The surface this nanobody covers is mostly helical, with hydrophobic side chains flanked by a glutamine, a glutamate, a lysine and neighbouring loops. It belongs to a Thermococcus phosphoenolpyruvate–glycerone phosphotransferase, possibly just one domain of the enzyme.

Target sequence: MKLWEGTDMLSILILSHSPDVAKGVKDICLQMAPENVIIEAIGGTKEGKLGIDAERVVLTLKELIKKSDGVIILGDIGSTILAAKNAIQMCDNPKKVRLVDSPLVEGSIVAAVEAYLGSSLEEVAKKAEEVKFASKL

Starting nanobody: QVQLVESGGGLVQAGGSLRLSCVVSGSDFDIYLMGWYRQAPGKQRELVAAIGSGGGTRYVDSVKGRFTISKDNAKKTVYLQMNSLKPEDTADYFCNLRIFDGGIKEVWGQGTQVTVSS

Predicted structure:
Amino acid sequence: MKLWEGTDMLSILILSHSPDVAKGVKDICLQMAPENVIIEAIGGTKEGKLGIDAERVVLTLKELIKKSDGVIILGDIGSTILAAKNAIQMCDNPKKVRLVDSPLVEGSIVAAVEAYLGSSLEEVAKKAEEVKFASKL
Amino acid sequence: QVQLVESGGGLVQAGGSLRLSCVVSGSDFDIYLMGWYRQAPGKQRELVAAIGSGGGTRYVDSVKGRFTISKDNAKKTVYLQMNSLKPEDTADYFCNLRIFDGGIKEVWGQGTQVTVSS
Repeated sequence: MKLWEGTDMLSILILSHSPDVAKGVKDICLQMAPENVIIEAIGGTKEGKLGIDAERVVLTLKELIKKSDGVIILGDIGSTILAAKNAIQMCDNPKKVRLVDSPLVEGSIVAAVEAYLGSSLEEVAKKAEEVKFASKL
Repeated sequence: QVQLVESGGGLVQAGGSLRLSCVVSGSDFDIYLMGWYRQAPGKQRELVAAIGSGGGTRYVDSVKGRFTISKDNAKKTVYLQMNSLKPEDTADYFCNLRIFDGGIKEVWGQGTQVTVSS
């Protein structure tokens, strides 16, 4: 019988059509939240072109569900959102997953900071989604 | 040229209270993550408390229930309310802000000394 770790830790899964965008967003988030949160980024096809590797999204999500108390997913555009929805349907514990409707960069930063601070899955998702209402001008 | 100025330190007897303040100046107050750190003589600087733009907070275990971090966005100020102070809380206390400002990742204040006598 395996026991959970004694720490409450969340994961953030960053999805983009571009491998460089996904990695760049992860790098920005790590500057703000360098510990106490797991951050993974997936972008591009298996060949490294624009697109999304849906199989990798599924496998990574299943791994993150196992490694953490919950997973926040953010994506950039339509087909990454569809890949996320499909991956959630294919996992065993969808209650541990929140697909956040937020701008990819700004939403990921807020999610990373709140997760680093130890906020619950629901609170992290809520705060990240509120970013879509914030003006940058 | 964001600057942080701490205040509120001093000498206090064990069991007493202090309120530290950190005033942010120099640019728009775009707060993602702010925190209080402390450094005792001969020790490494450690996180004491942090607060995020979404209102989440984090404390080191040794201060939970005794210290409260808060912020006032209108005054561009971060506070650390320190209650039930112990001699082991004696340290220089530093305010920290993590920012995106060119190549600058963090801004530190000059510190304020807290001394807790038995």

Residues are numbered sequentially along each chain, not by an antibody scheme. Every structure here, and every gain, loss or lack of change, is computed rather than measured.

At the start, the binder's CDR1 and CDR3 rest against the stretch around target Met32, with further contacts to Ile109, Tyr116 and Leu117. CDR2 hydrogen-bonds to target Glu114, Tyr116 and Lys127. All substitutions are in the binder.

What happens with Gly54Thr in CDR2, where the glycine backbone hydrogen-bonds to target Glu114 and Lys127? Predicted affinity decreases sharply, and no reliable pose emerges. A branched side chain may be hard to accommodate in the loop as it stands, and the starting design remains the running best.

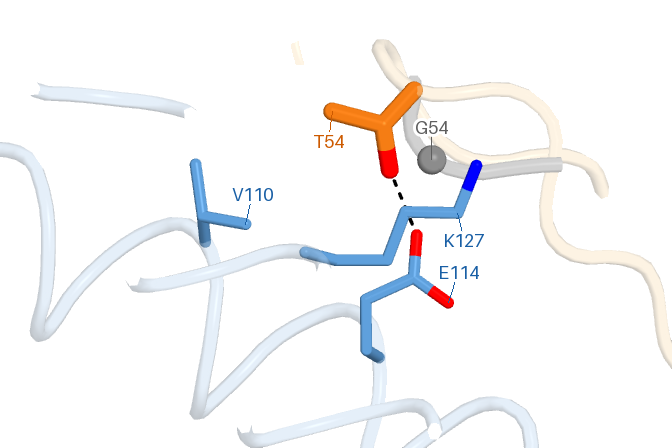
Gly54Thr near target Val110, Glu114 and Lys127, with the old side chain gray, the new one orange and target residues blue. Throughout, dashed lines are the polar contacts of just the one model drawn; some don't hold up in repeat predictions, and the text doesn't count them.

How does Gly56Thr/Arg58Gln/Ile104Val fare? Gly56 bonds through its backbone to target Glu114, Arg58 bonds to the Tyr116 backbone and lies against Leu117, and CDR3's Ile104 has no lasting contact. The mutant ranks higher and becomes the running best. Thr56 bonds to Glu114 and touches Leu117, Gln58 meets Trp4 and bonds to the Leu117 backbone, and Val104 grazes Gln31. Binder Gly54 and Gly55 lose their bonds to Glu114. Threonine's hydroxyl and methyl plausibly suit this half-polar, half-oily spot, though the three substitutions share the credit.

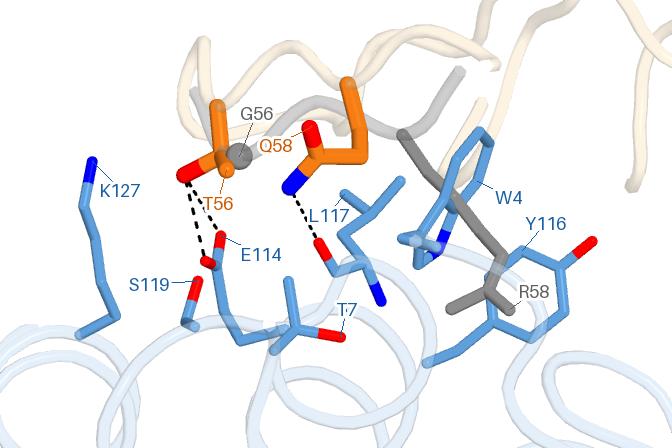
Arg58Gln and Gly56Thr with target Trp4, Glu114, Tyr116 and Leu117.

What about Tyr32Lys/Gln58Asp/Phe100Gly? CDR1's Tyr32 covers target Met32 and Ile109, Gln58 engages Trp4 and Leu117, and CDR3's Phe100 contacts Ile28, Gln31, Met32 and Ile109. This is a far poorer predicted binder, with no dependable placement. Removing two rings and bringing charges to hydrophobic surface probably both cost something.

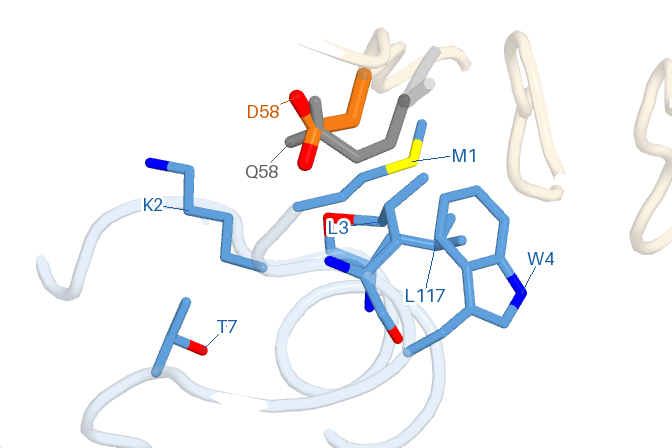
Gln58Asp near target Leu3, Trp4, Thr7 and Leu117.

Where does Tyr32Phe/Leu33Ile/Arg98Trp lead? Tyr32 sits on target Met32 and Ile109, and Leu33 on Tyr116 and Leu117. CDR3's Arg98 bonds to the Met32 backbone and leans on Met32 and Pro34. The combination is expected to reduce affinity greatly, and its pose is uncertain. Tryptophan may be unable to reproduce arginine's flexible reach to the backbone, but the two subtler changes could also matter.

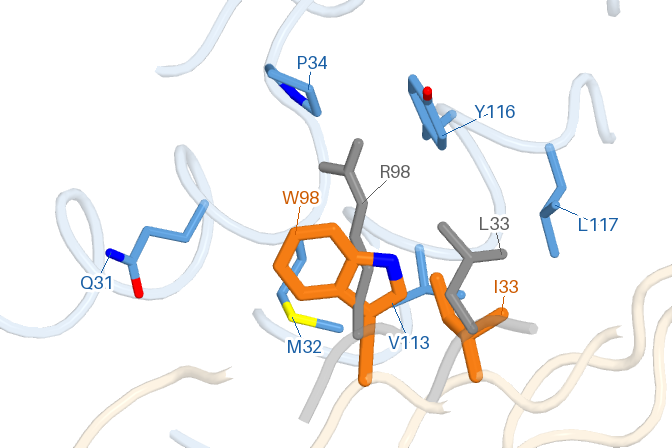
Arg98Trp and Leu33Ile among target Met32, Pro34, Tyr116 and Leu117.

What does Lys105Arg do, given that this CDR3 lysine rests against target Gln31? It is predicted to be neutral, so the running best keeps lysine. Arg105 makes no persistent contact and binder Phe100 also leaves Gln31, while Val104 settles against it. That exchange may roughly balance.

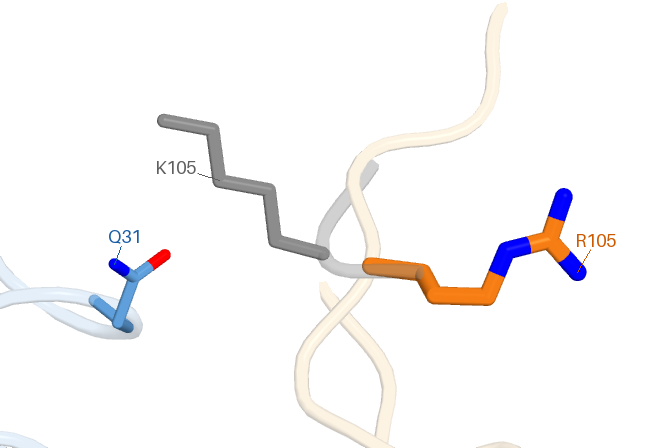
Lys105Arg beside target Gln31.

How about Phe100Tyr, which adds a hydroxyl to the ring touching target Ile28, Gln31, Met32 and Ile109? It is predicted to be strongly deleterious. Tyr100 holds none of those contacts steadily, and binder Lys105 loses Gln31, although Val104 moves onto Gln31 and Met32. The likely explanation is that this largely nonpolar recess has neither room nor a partner for the hydroxyl.

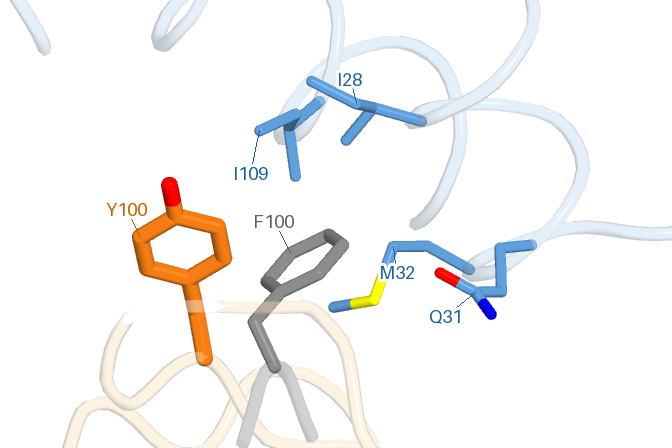
Phe100Tyr with target Ile28, Gln31, Met32 and Ile109.

What follows from Tyr32Phe/Ala50Thr/Gly54Phe? Tyr32 contacts target Met32 and Ile109, CDR2's Ala50 touches Trp4, and the Gly54 backbone bonds to Lys127. The mutant ranks far lower and cannot be placed with confidence. A large nonpolar ring may fit poorly beside the charged Glu114 and Lys127, though its effect is not separated from the others.

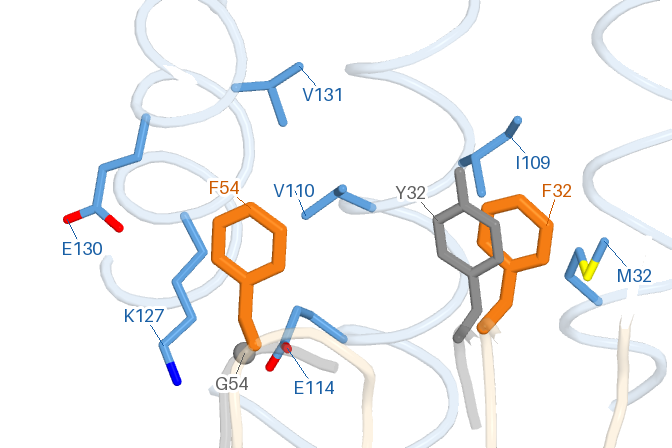
Tyr32Phe and Gly54Phe near target Met32, Ile109, Glu114 and Lys127.

How does the interface take Leu33Met/Ile51Trp/Arg98Tyr? Leu33 lies on target Tyr116 and Leu117, CDR2's Ile51 only brushes Leu117, and Arg98 holds the Met32 backbone and touches Pro34. Predicted affinity decreases steeply, with no trustworthy pose. Arginine's hydrogen bond may be missed, and tryptophan might distort CDR2, since this isoleucine usually points into a nanobody's core.

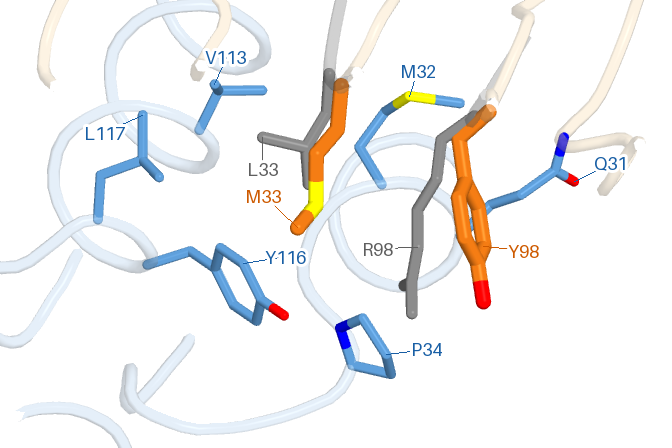
Arg98Tyr and Leu33Met, overlaid on the earlier design's pose, near target Met32, Pro34, Tyr116 and Leu117.

And Tyr32Ser/Gly54Phe/Ile99Pro? Tyr32 covers target Met32 and Ile109, while the backbones of Gly54 and CDR3's Ile99 bond to Lys127 and Gln31 respectively. The result is a much poorer predicted binder whose position is unresolved. Serine offers little hydrophobic cover, and proline lacks a backbone NH and restricts the loop, so either could add to any strain from Phe54.

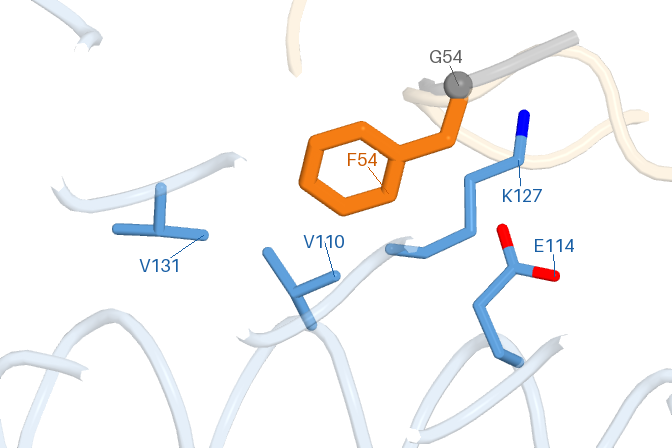
Gly54Phe, overlaid on the earlier design's pose, near target Val110, Glu114 and Lys127.

What comes of Asp28Ser/Tyr32Ile/Gln58Arg? CDR1's Asp28 has no stable contact, Tyr32 spans target Met32 and Ile109, and Gln58 touches Trp4 and bonds to the Leu117 backbone. The mutant ranks much lower. Ser28 remains unengaged, and Arg58 keeps glutamine's contacts while adding packing on Leu117, but Ile32 reaches only Met32. Binder Phe100 and Lys105 lose Gln31 as Val104 gains Gln31 and Met32. The shorter side chain at 32 is a plausible culprit.

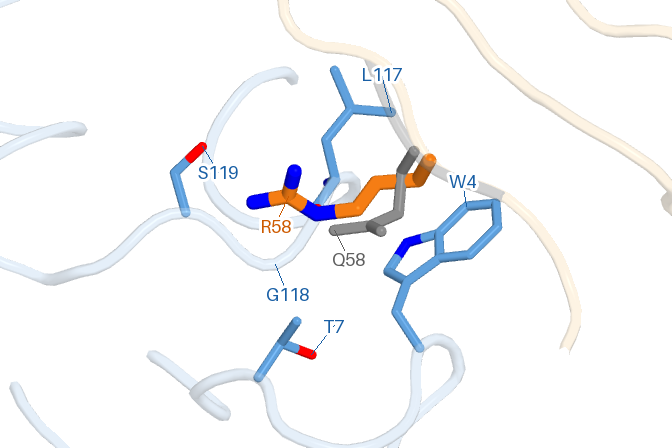
Gln58Arg with target Trp4, Thr7, Leu117 and Ser119.

What should we expect of Tyr32Val/Gly54Thr/Thr56Ile? Tyr32 rests on target Met32 and Ile109, Gly54 bonds to Lys127, and Thr56 bonds to Glu114 while touching Leu117. These substitutions are expected to reduce affinity substantially. Thr54 bonds to Glu114 and presses against it and Lys127. However, Val32 scarcely reaches Met32, and Ile56 contacts Glu114 and Leu117 with no hydroxyl to offer. Those losses probably outweigh the new contacts.

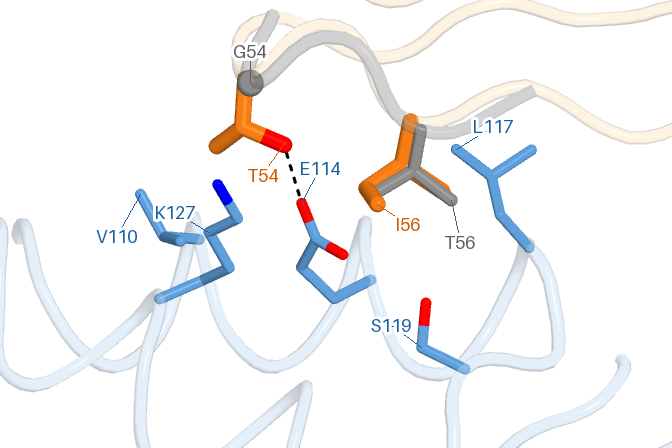
Thr56Ile and Gly54Thr with target Glu114, Leu117 and Lys127.

What is the effect of Tyr59Gln, at a CDR2 position that just skims target Trp4? Predicted affinity increases, and this mutant becomes the running best. Gln59 touches Trp4 just as lightly, so the contacts do not explain the gain.

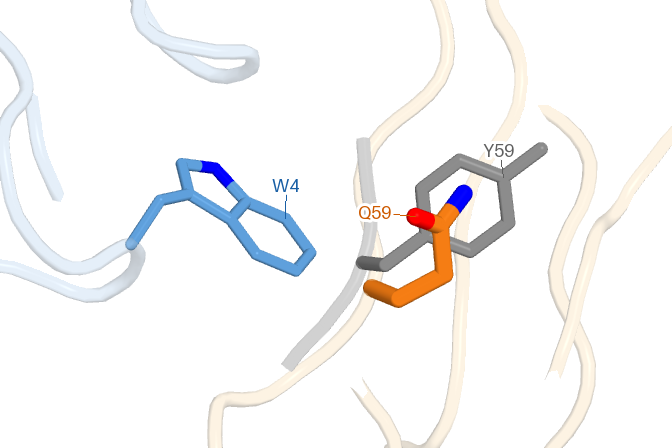
Tyr59Gln beside target Trp4.

How does Tyr32Arg/Gly52Lys/Arg98Lys compare? Tyr32 lies on target Met32 and Ile109, CDR2's Gly52 grazes Val113 and Leu117, and Arg98 bonds to the Met32 backbone and meets Pro34. The set is predicted to be severely deleterious and yields no convincing pose. Long charged side chains at 32 and 52 would face hydrophobic surface, and lysine may not match arginine's bonding geometry.

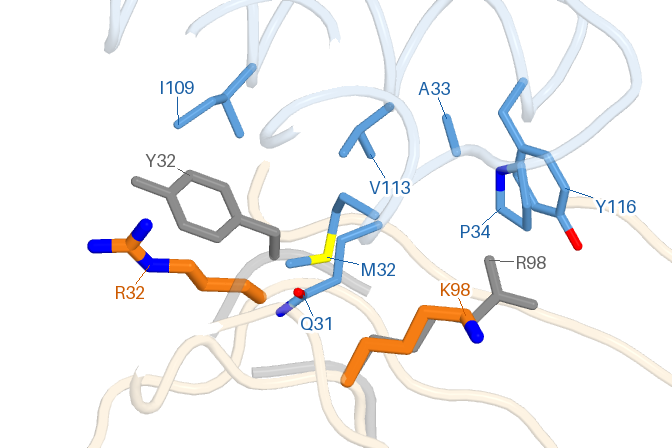
Arg98Lys and Tyr32Arg, overlaid on the earlier design's pose, near target Met32, Pro34 and Ile109.

What about Ser53Arg/Gly54Thr/Phe100Ile? CDR2's Ser53 makes no regular contact, Gly54 bonds to target Lys127, and Phe100 touches Ile28, Gln31, Met32 and Ile109. This mutant is expected to enhance affinity and takes over as the running best. Arg53 stays free, Thr54 bonds to both Glu114 and Lys127, and Ile100 keeps all the ring's partners except Ile109. Binder Leu33 gains Val113, Arg98 shifts its bond from the Met32 backbone to that of Gln31, and the Val104 backbone also bonds to Gln31. The added bonds may be responsible, though no substitution is isolated. Gly54Thr alone ranked far lower in the starting design, so its value seems to depend on its surroundings.

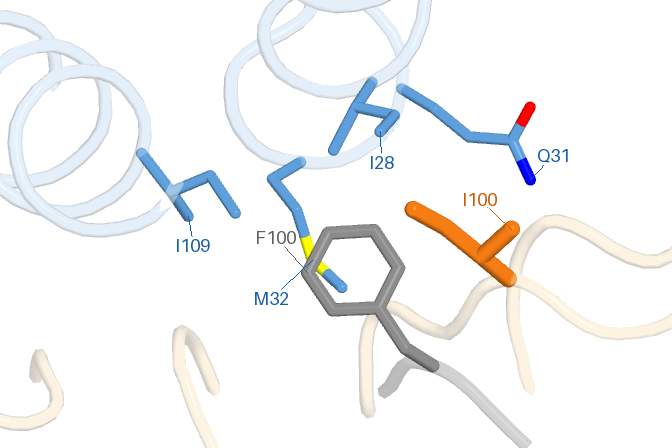
Phe100Ile with target Ile28, Gln31, Met32 and Ile109.

Where does Tyr32Leu/Leu33Ser/Gln59Glu leave us? Tyr32 covers target Met32 and Ile109, Leu33 contacts Val113, Tyr116 and Leu117, and Gln59 brushes Trp4. Predicted affinity decreases greatly, and the model finds no secure pose. Shrinking both CDR1 side chains probably strips cover from the hydrophobic centre, while the role of the new charge is unknown.

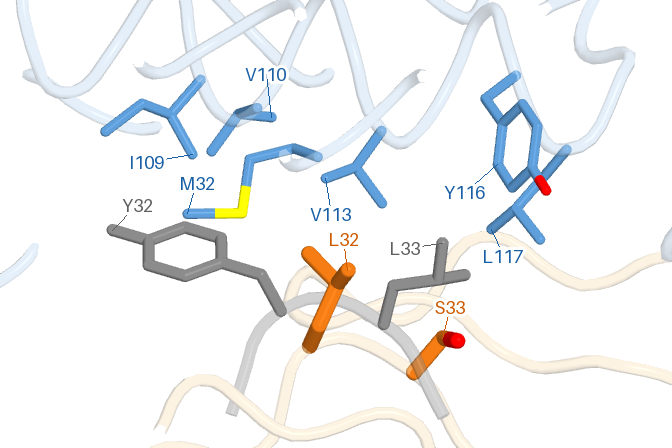
Tyr32Leu and Leu33Ser near target Met32, Ile109, Val113, Tyr116 and Leu117.

The overall best carries Ser53Arg/Gly54Thr/Gly56Thr/Arg58Gln/Tyr59Gln/Phe100Ile/Ile104Val. It is a far better predicted binder than the starting design, with a confidently modelled interface.

Its sequence is: QVQLVESGGGLVQAGGSLRLSCVVSGSDFDIYLMGWYRQAPGKQRELVAAIGRTGTTQQVDSVKGRFTISKDNAKKTVYLQMNSLKPEDTADYFCNLRIIDGGVKEVWGQGTQVTVSS

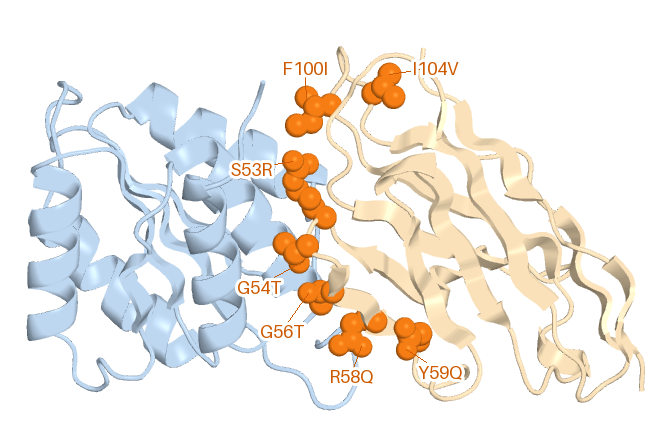
The final complex, with the target pale blue, the binder pale orange and side chains that differ from the start as orange spheres.

What, then, does this target want? The predictions favor hydrophobic cover at the centre: binder Tyr32 over target Met32 and Ile109, Leu33 over Val113, Tyr116 and Leu117, and a nonpolar residue at 100, such as isoleucine or phenylalanine, against Ile28, Gln31 and Met32. Every mutant replacing binder Tyr32, Leu33 or Arg98 ranks far lower, though each also carries other substitutions.

Around that centre, they favor hydrogen bonds. Binder Arg98 and the backbones of Ile99 and Val104 hold target Gln31. Small hydroxyl-bearing threonines at 54 and 56 meet Glu114 and Lys127, with Thr54 favored only in the right company. Gln58 bonds to the Leu117 backbone and joins Ala50 and framework Leu47 and Val60 around target Trp4. Glutamine is preferred to tyrosine at 59 for reasons unseen, and binder Asp61 remains close to the like-charged target Glu5, an untested pairing.

The predictions argue against tyrosine at 100 and, less directly, against short or charged side chains at 32, aromatic rings at 54 or 98, and proline at 99.